A phenylalanine sits on one of the target's helices, with two methionines and an isoleucine nearby. Together they form a greasy patch, edged by polar and charged residues, on a protein annotated as a serine kinase from Eubacteriales. Our starting point is a 93-residue minibinder modelled against that patch.

Target sequence: MVKKTVKINTMQEADRFNKICSRFDCDMDLARGKYYVDAKSIMGIFSLDLSETLELVADTDEEEKIEKMFADFIQK

Starting binder: SNITLSPLTPKEAKNVFRQLLNNPDDKEEFLGDKADKVRKNLPDWLEAIEKKKAGLYVVFDGDDIIGVALLDEEKKDGADIWLLALKKKYRNQ

A model of the two together, with the target as the first chain:
Amino acid sequence: MVKKTVKINTMQEADRFNKICSRFDCDMDLARGKYYVDAKSIMGIFSLDLSETLELVADTDEEEKIEKMFADFIQK
Amino acid sequence: SNITLSPLTPKEAKNVFRQLLNNPDDKEEFLGDKADKVRKNLPDWLEAIEKKKAGLYVVFDGDDIIGVALLDEEKKDGADIWLLALKKKYRNQ
Repeated sequence: MVKKTVKINTMQEADRFNKICSRFDCDMDLARGKYYVDAKSIMGIFSLDLSETLELVADTDEEEKIEKMFADFIQK
Repeated sequence: SNITLSPLTPKEAKNVFRQLLNNPDDKEEFLGDKADKVRKNLPDWLEAIEKKKAGLYVVFDGDDIIGVALLDEEKKDGADIWLLALKKKYRNQ
């Protein structure tokens, strides 16, 4: 399971983030604390406060692919 | 073009309005001159959404988000539009 701290700044970035998530066959969640949403659901993403940093939780062991595909969103 | 509307729950609608008003890039892209109108009406609009008298929808063109629409849910067949906030390139089309 790969976990990355991400920041999504705009509605357009949320749309792009969601589309990247949909390219994976594994479960993909966005979390804030104990609150999890399905990152493959664009409406689920809108249940989150995007002004906050979030955690991408991907049920995969492909960390390099996650880092590459989500590079624009991953916090340093 | 394939225009669809997807409803937001009251919580999602509140978050989307907050995003549009507080993020400078989204405010300029979707609201522009309408930002003051949205800010003035927001308490009443959120109450109406909670009571299901209005609904906020995300507007899609295919898979792409192009804006939001706030519709009067009490009117049959011809919903009144309280707000139509589209990306700049979709306005006047």

The phenylalanine is the target's Phe46, and its hydrophobic neighbors are Met11, Ile42 and Met43. The binder meets them with two helices and several strands. Each candidate mutates the reference, meaning the best binder so far. All structures and binding effects here are computed, and none has been measured.

## Candidate 1: E12I

Glu12, in the binder's first helix, lies against the target's Phe46 and Ser47. Carrying E12I, the binder is predicted to bind better than the starting design, and it becomes the reference.

Ile12 touches the same residues, probably suiting the aromatic ring better than a charged carboxylate does. The surrounding packing shifts too: binder Val16 and Leu20 reach target Met11, while binder Leu8 and Val58 lose touch with Phe46.

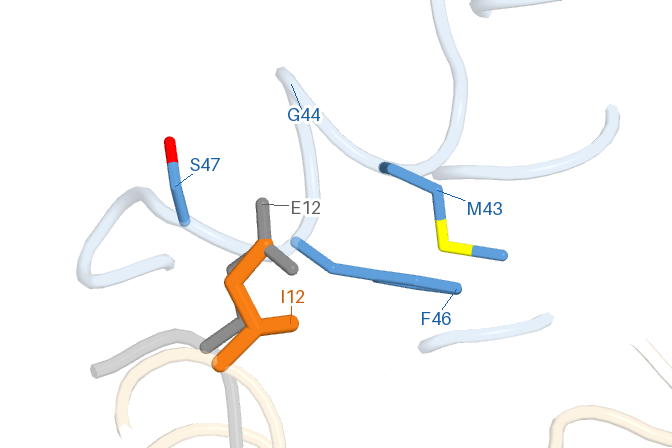
E12I beside target Met43, Phe46 and Ser47, with the old side chain in gray, the new one in orange and target residues in blue. The close-ups each come from a single predicted structure, whose polar contacts are dashed; the discussion ignores those that don't recur across predictions.

## Candidate 2: D25E

Asp25, in the binder's second helix, only grazes target Thr10. Grafting D25E onto the reference leaves its predicted grip about the same, so Asp25 stays.

The longer glutamate does settle against Thr10, but an extra contact at the rim appears to be worth little.

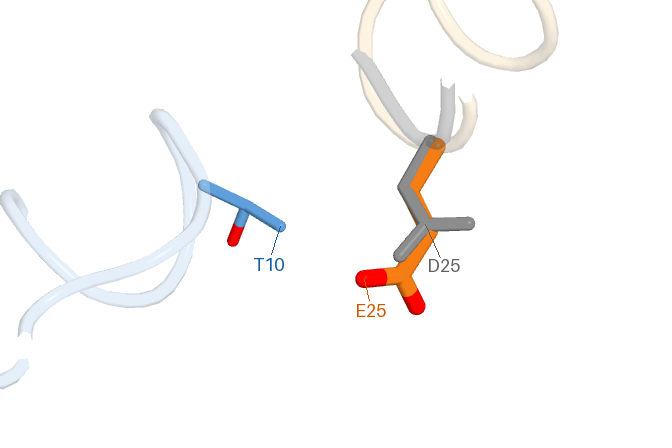
D25E next to target Thr10.

## Candidate 3: D63R

Asp63 sits in a binder loop, just within reach of target Asp15 and Lys19. In the model, D63R seems unfavorable to binding, and it is dropped.

Arg63 makes a backbone hydrogen bond to Lys19, but it also brings a positive charge close to that lysine. Repulsion plausibly outweighs the bond.

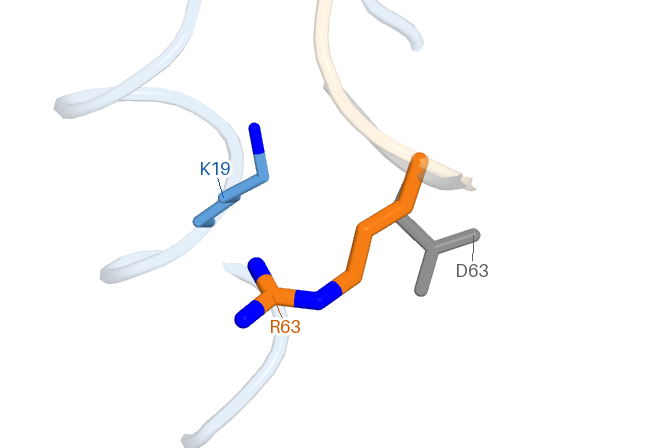
D63R next to target Lys19.

## Candidate 4: V58I and I65L

Val58, on the binder's second strand, touches target Met43. Ile65, on the third, rests against target Asp15, Ile42 and Phe46, and its backbone hydrogen-bonds to Asp15. With V58I and I65L, the predicted complex is likely tighter than with the reference, and both mutations are carried forward.

Ile58 stays on Met43. Leu65 keeps Asp15 and Phe46 but trades Ile42 for target Met11, and binder Lys87 now meets target Gln12. The reshaped side chains may fill the patch more snugly, though neither can take the credit alone.

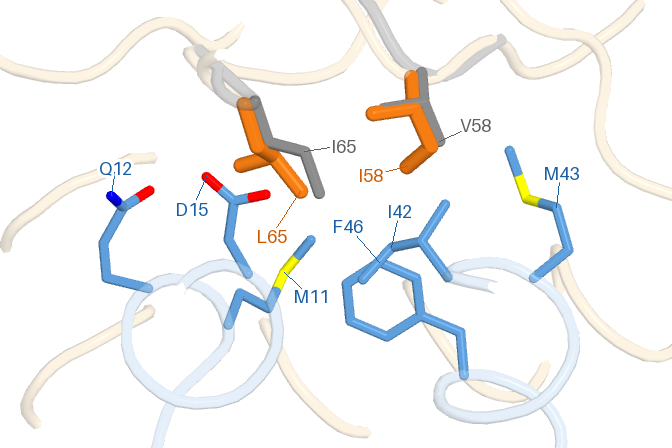
V58I and I65L among target Met11, Asp15, Ile42, Met43 and Phe46.

## Candidate 5: K87A

Lys87, in a binder loop, leans on target Gln12. Incorporating K87A is expected to boost affinity, and this candidate becomes the reference.

Ala87 hardly reaches Gln12, so new contacts do not explain the gain. Perhaps holding a long, flexible lysine against the target costs more than it returns.

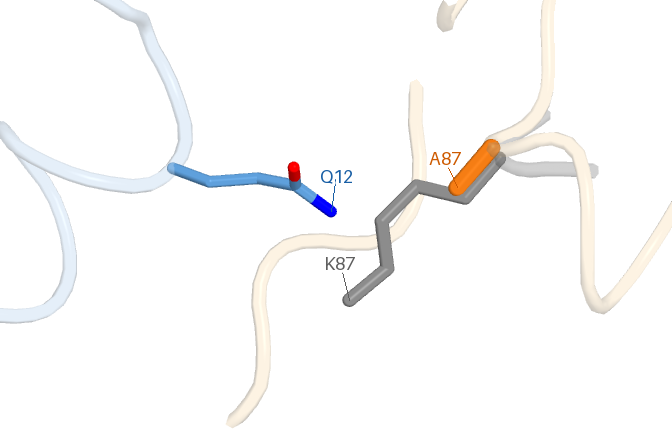
K87A next to target Gln12.

## Candidate 6: R18T

Arg18, in the binder's first helix, forms a salt bridge with target Asp49 in the starting design but has no lasting contact in the current reference. Carrying R18T, the binder is severely impaired in predicted binding, so Arg18 stays.

Thr18 has no consistent partner either, and binder Gln19 slips off target Met11. The contacts do little to explain so large a loss. Threonine's branched side chain may unsettle the helix, or arginine's charge may help from a distance.

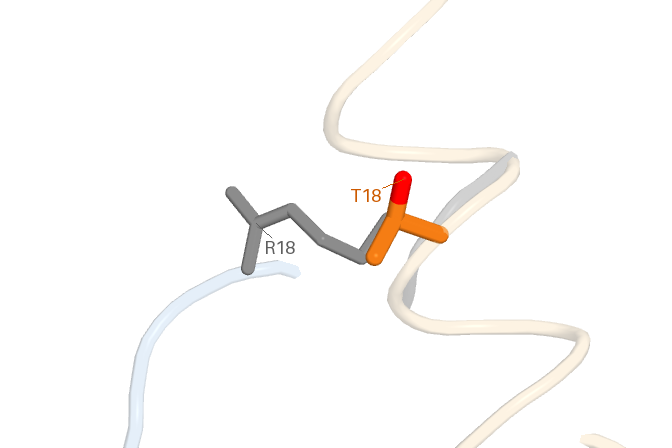
R18T, with the earlier binder overlaid on the candidate's pose and no target residue near enough to draw.

## Candidate 7: D26Y and I58Y

Asp26, in the binder's second helix, nestles against target Thr10 and Met11 and hydrogen-bonds to the Met11 backbone. Binder Ile58 now touches both Met43 and Phe46 on the target. Grafting D26Y and I58Y onto the reference greatly loosens its predicted grip, and neither is kept.

The model cannot place this binder reliably, so there are no new contacts to read. Losing the aspartate's hydrogen bond could be responsible, as could crowding by either tyrosine.

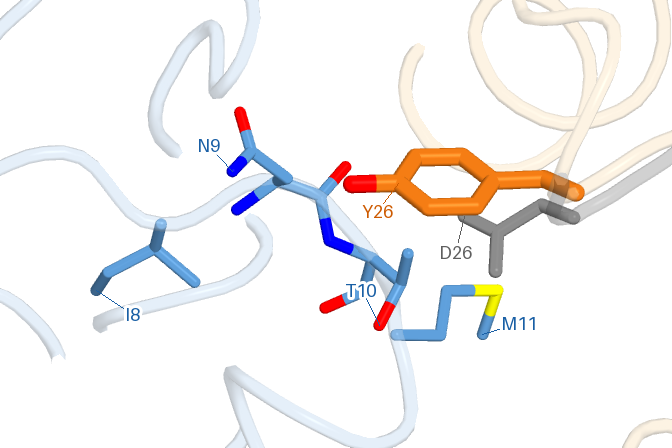
D26Y near target Asn9, Thr10 and Met11, with the candidate overlaid on the reference pose.

## Candidate 8: Q19L and L20H

Gln19, in the binder's first helix, hydrogen-bonds to the backbone of target Asn9 and touches target Met11 and Leu50. Its neighbor Leu20 also rests on Met11. Together, Q19L and L20H seem strongly unfavorable to computed binding, and the reference stands.

Leu19 lies against target Asp49 instead, while His20 contacts Met11, Phe46 and Leu50 and bonds to the Phe46 backbone. Other binder residues gain hydrophobic contacts, but Val16 loses Met11 and Phe46, and Asn23 loses its bond to Asn9. The new packing apparently cannot replace what is displaced.

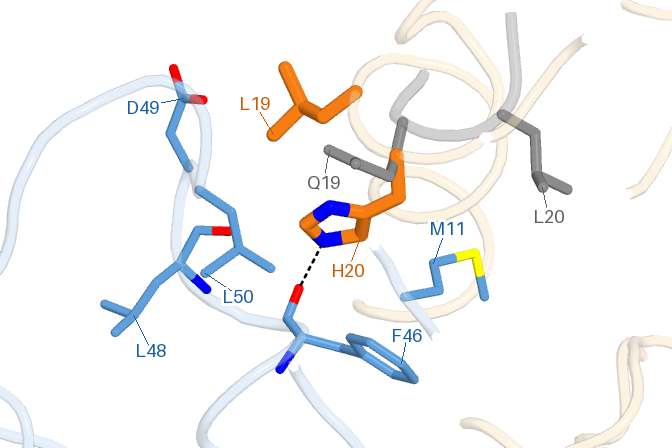
Q19L and L20H near target Met11, Phe46, Asp49 and Leu50, with the earlier binder overlaid on the candidate's pose.

## Candidate 9: I12L and I58A

Binder Ile12 and Ile58 both touch target Met43 and Phe46, and Ile12 also reaches Ser47. With I12L and I58A, the modelled complex is likely looser than with the reference, so both isoleucines remain.

Leu12 keeps the same partners, whereas Ala58 falls almost out of reach. On target Met11, binder Phe30 gains a contact and Leu20 loses one. A gap left by alanine is a plausible cause, although the leucine may contribute.

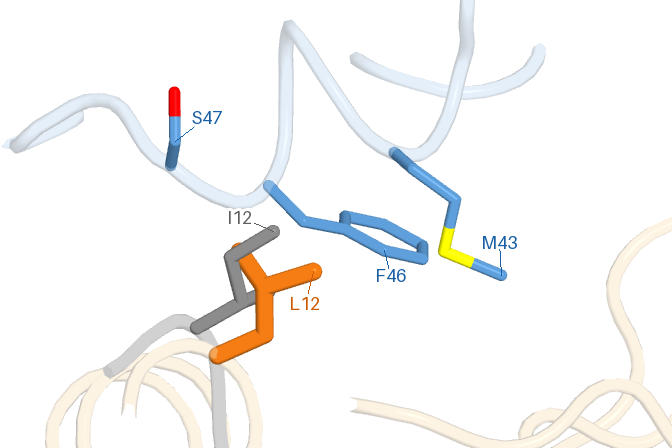
I12L beside target Met43, Phe46 and Ser47.

## Candidate 10: Q19D and D63E

Binder Gln19 contacts target Asn9, Met11 and Leu50, while binder Asp63 now rests against target Lys19 and bonds to it through the backbone. Incorporating Q19D and D63E is not expected to alter affinity appreciably, and the reference is retained.

The binder does adopt a different pose, with Asp19 against target Ser41 and Ile42 and Glu63 lacking a regular partner. The tie therefore says little about how either mutation suits the original arrangement.

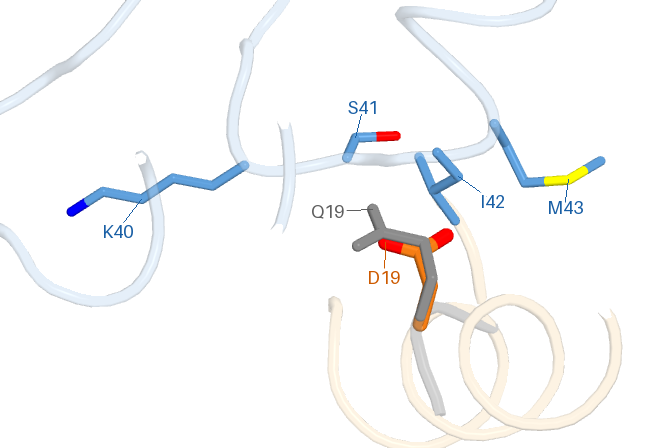
Q19D near target Ser41 and Ile42, with the earlier binder overlaid on the candidate's pose.

## Candidate 11: S6E

Ser6, on the binder's first strand, lightly brushes target Met43. Carrying S6E, the binder is essentially unchanged in predicted binding, so Ser6 stays.

Glu6 makes fuller contact with Met43, but a charged side chain probably has little to offer a methionine.

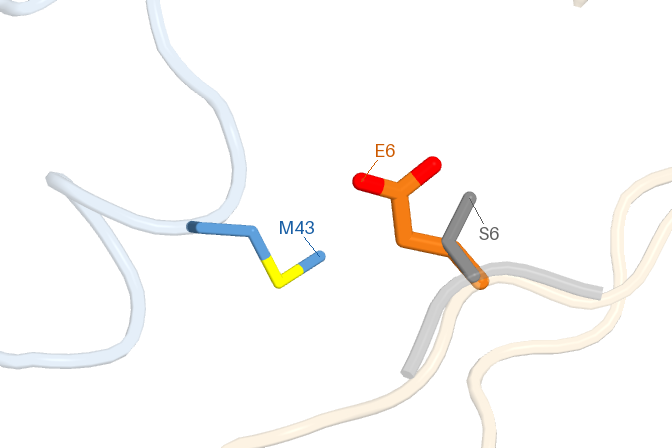
S6E next to target Met43.

## Candidate 12: D26A and L65I

Binder Asp26 holds the backbone of target Met11, and binder Leu65 sits among target Met11, Asp15 and Phe46. Grafting D26A and L65I onto the reference sharply weakens its predicted grip, and both are discarded.

No dependable binding arrangement emerges. Isoleucine occupies position 65 in the starting design, which does dock, so suspicion falls on the missing aspartate, though this pair cannot settle the matter.

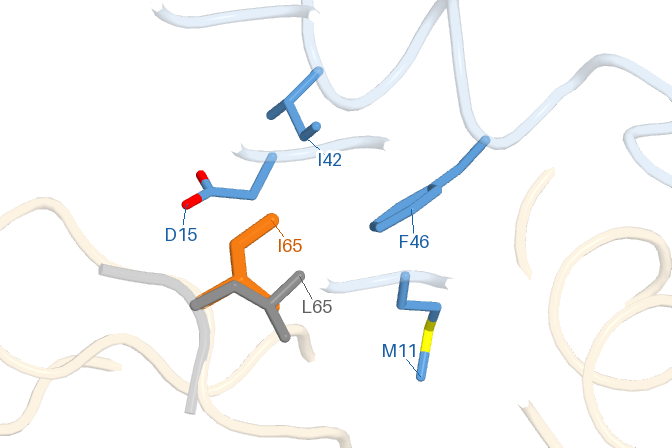
L65I among target Met11, Asp15, Ile42 and Phe46.

## Candidate 13: D25S

Binder Asp25 makes only glancing contact with target Thr10. In the calculation, D25S seems highly unfavorable to binding, and it is not adopted.

The binder's position becomes uncertain, which so faint a contact does not explain. Since glutamate is tolerated here, the negative charge may matter, perhaps by stabilizing this end of the binder's helix.

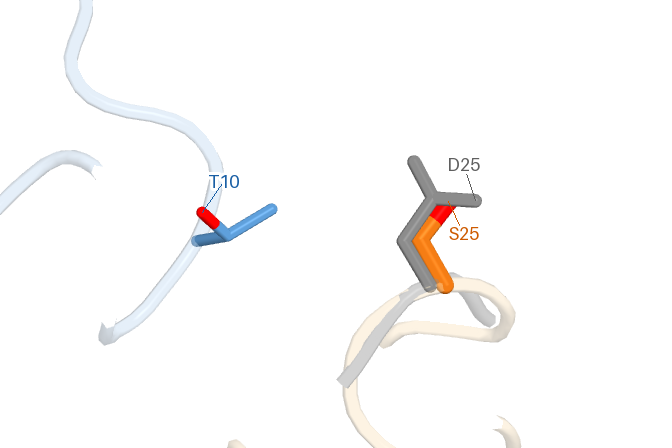
D25S near target Thr10, with the candidate overlaid on the reference pose.

## Candidate 14: V16W and I58L

Val16, in the binder's first helix, touches target Met11 and Phe46, while binder Ile58 touches Met43 and Phe46. With V16W and I58L, the predicted complex is likely much looser, and the reference holds.

Both new residues keep those partners, but binder Ile12 loses Met43 and binder Gln19 loses its bond to target Asn9. Bulky tryptophan may prop the helix away from the surface, though its effect cannot be separated from the leucine's.

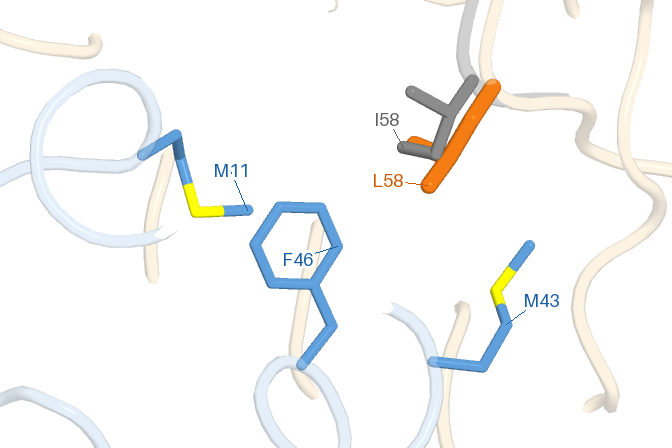
I58L beside target Met11, Met43 and Phe46.

## Candidate 15: D26A

Binder Asp26 lies against target Thr10 and Met11, hydrogen-bonded to the latter's backbone. Incorporating D26A alone is predicted to reduce affinity drastically, so the aspartate stays.

Again the model finds no trustworthy placement. Alanine has no side-chain oxygen to accept a hydrogen bond, suggesting that Asp26 anchors this side of the interface. Its removal could by itself account for candidates 7 and 12.

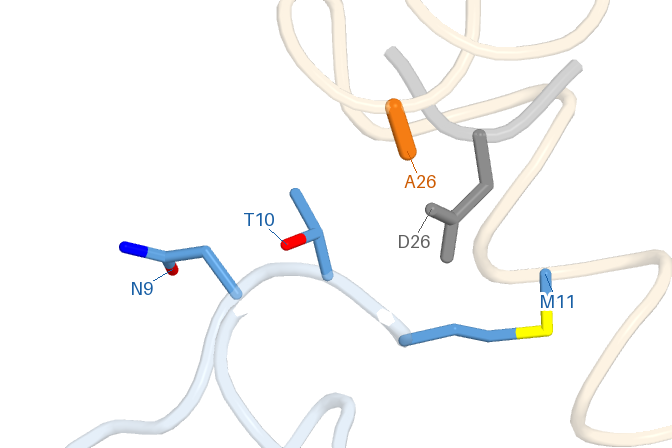
D26A beside target Asn9, Thr10 and Met11.

## Candidate 16: L65N

Binder Leu65 fills the space between target Met11, Asp15 and Phe46, with a backbone bond to Asp15. Carrying L65N, the binder is heavily impaired in modelled binding, and Leu65 is kept.

Asn65 scarcely meets those residues. Binder Ile12 also loses target Met43, and binder Asp63 loses its bond to target Lys19. Asparagine is near leucine in size, so its polarity is the likelier problem.

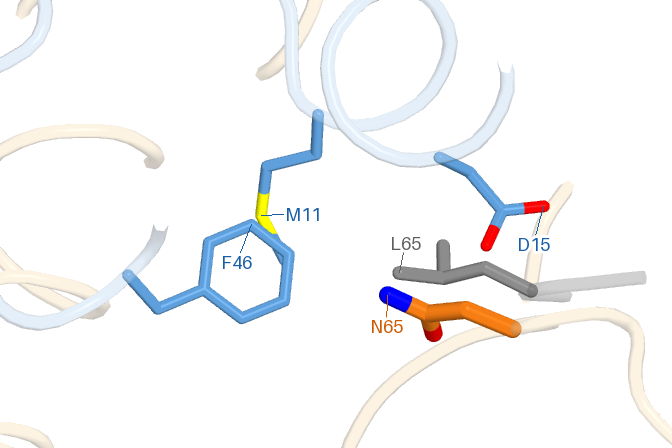
L65N among target Met11, Asp15 and Phe46.

## What this target wants

The best design overall is candidate 5, carrying E12I, V58I, I65L and K87A. It is predicted to bind far better than the starting binder, with a confidently modelled interface.

Final binder: SNITLSPLTPKIAKNVFRQLLNNPDDKEEFLGDKADKVRKNLPDWLEAIEKKKAGLYIVFDGDDLIGVALLDEEKKDGADIWLLALAKKYRNQ

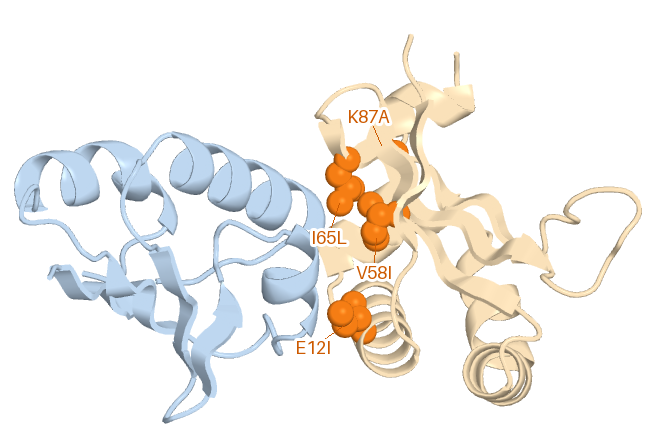
The final complex, with the target in pale blue, the binder in pale orange and the mutated side chains as orange spheres.

The predictions favor medium-sized hydrophobic side chains over the target's Met11, Met43 and Phe46, supplied by binder Ile12, Val16, Leu20, Ile58 and Leu65. The evidence is cleanest at positions 12 and 65, where isoleucine beats glutamate and leucine beats asparagine. Large aromatics at 16 or 58, histidine at 20 and alanine at 58 all fare poorly, though only in paired mutations.

Around that core, the predictions favor polar anchors to the target's backbone. Binder Asp26, bonded to Met11, has the strongest support, while Gln19 and Asn23 hold Asn9 and Asn15 holds Ser47. Near target Lys19, binder Asp63 is preferred to arginine, and Asp64 supplies a salt bridge.

At the rim, the models prefer alanine to lysine at binder position 87, an acidic residue at 25 and arginine over threonine at 18. They give no reward for lengthening side chains at 6 or 25 to add contact, and they warn against assuming that a residue is expendable because it hardly touches the target.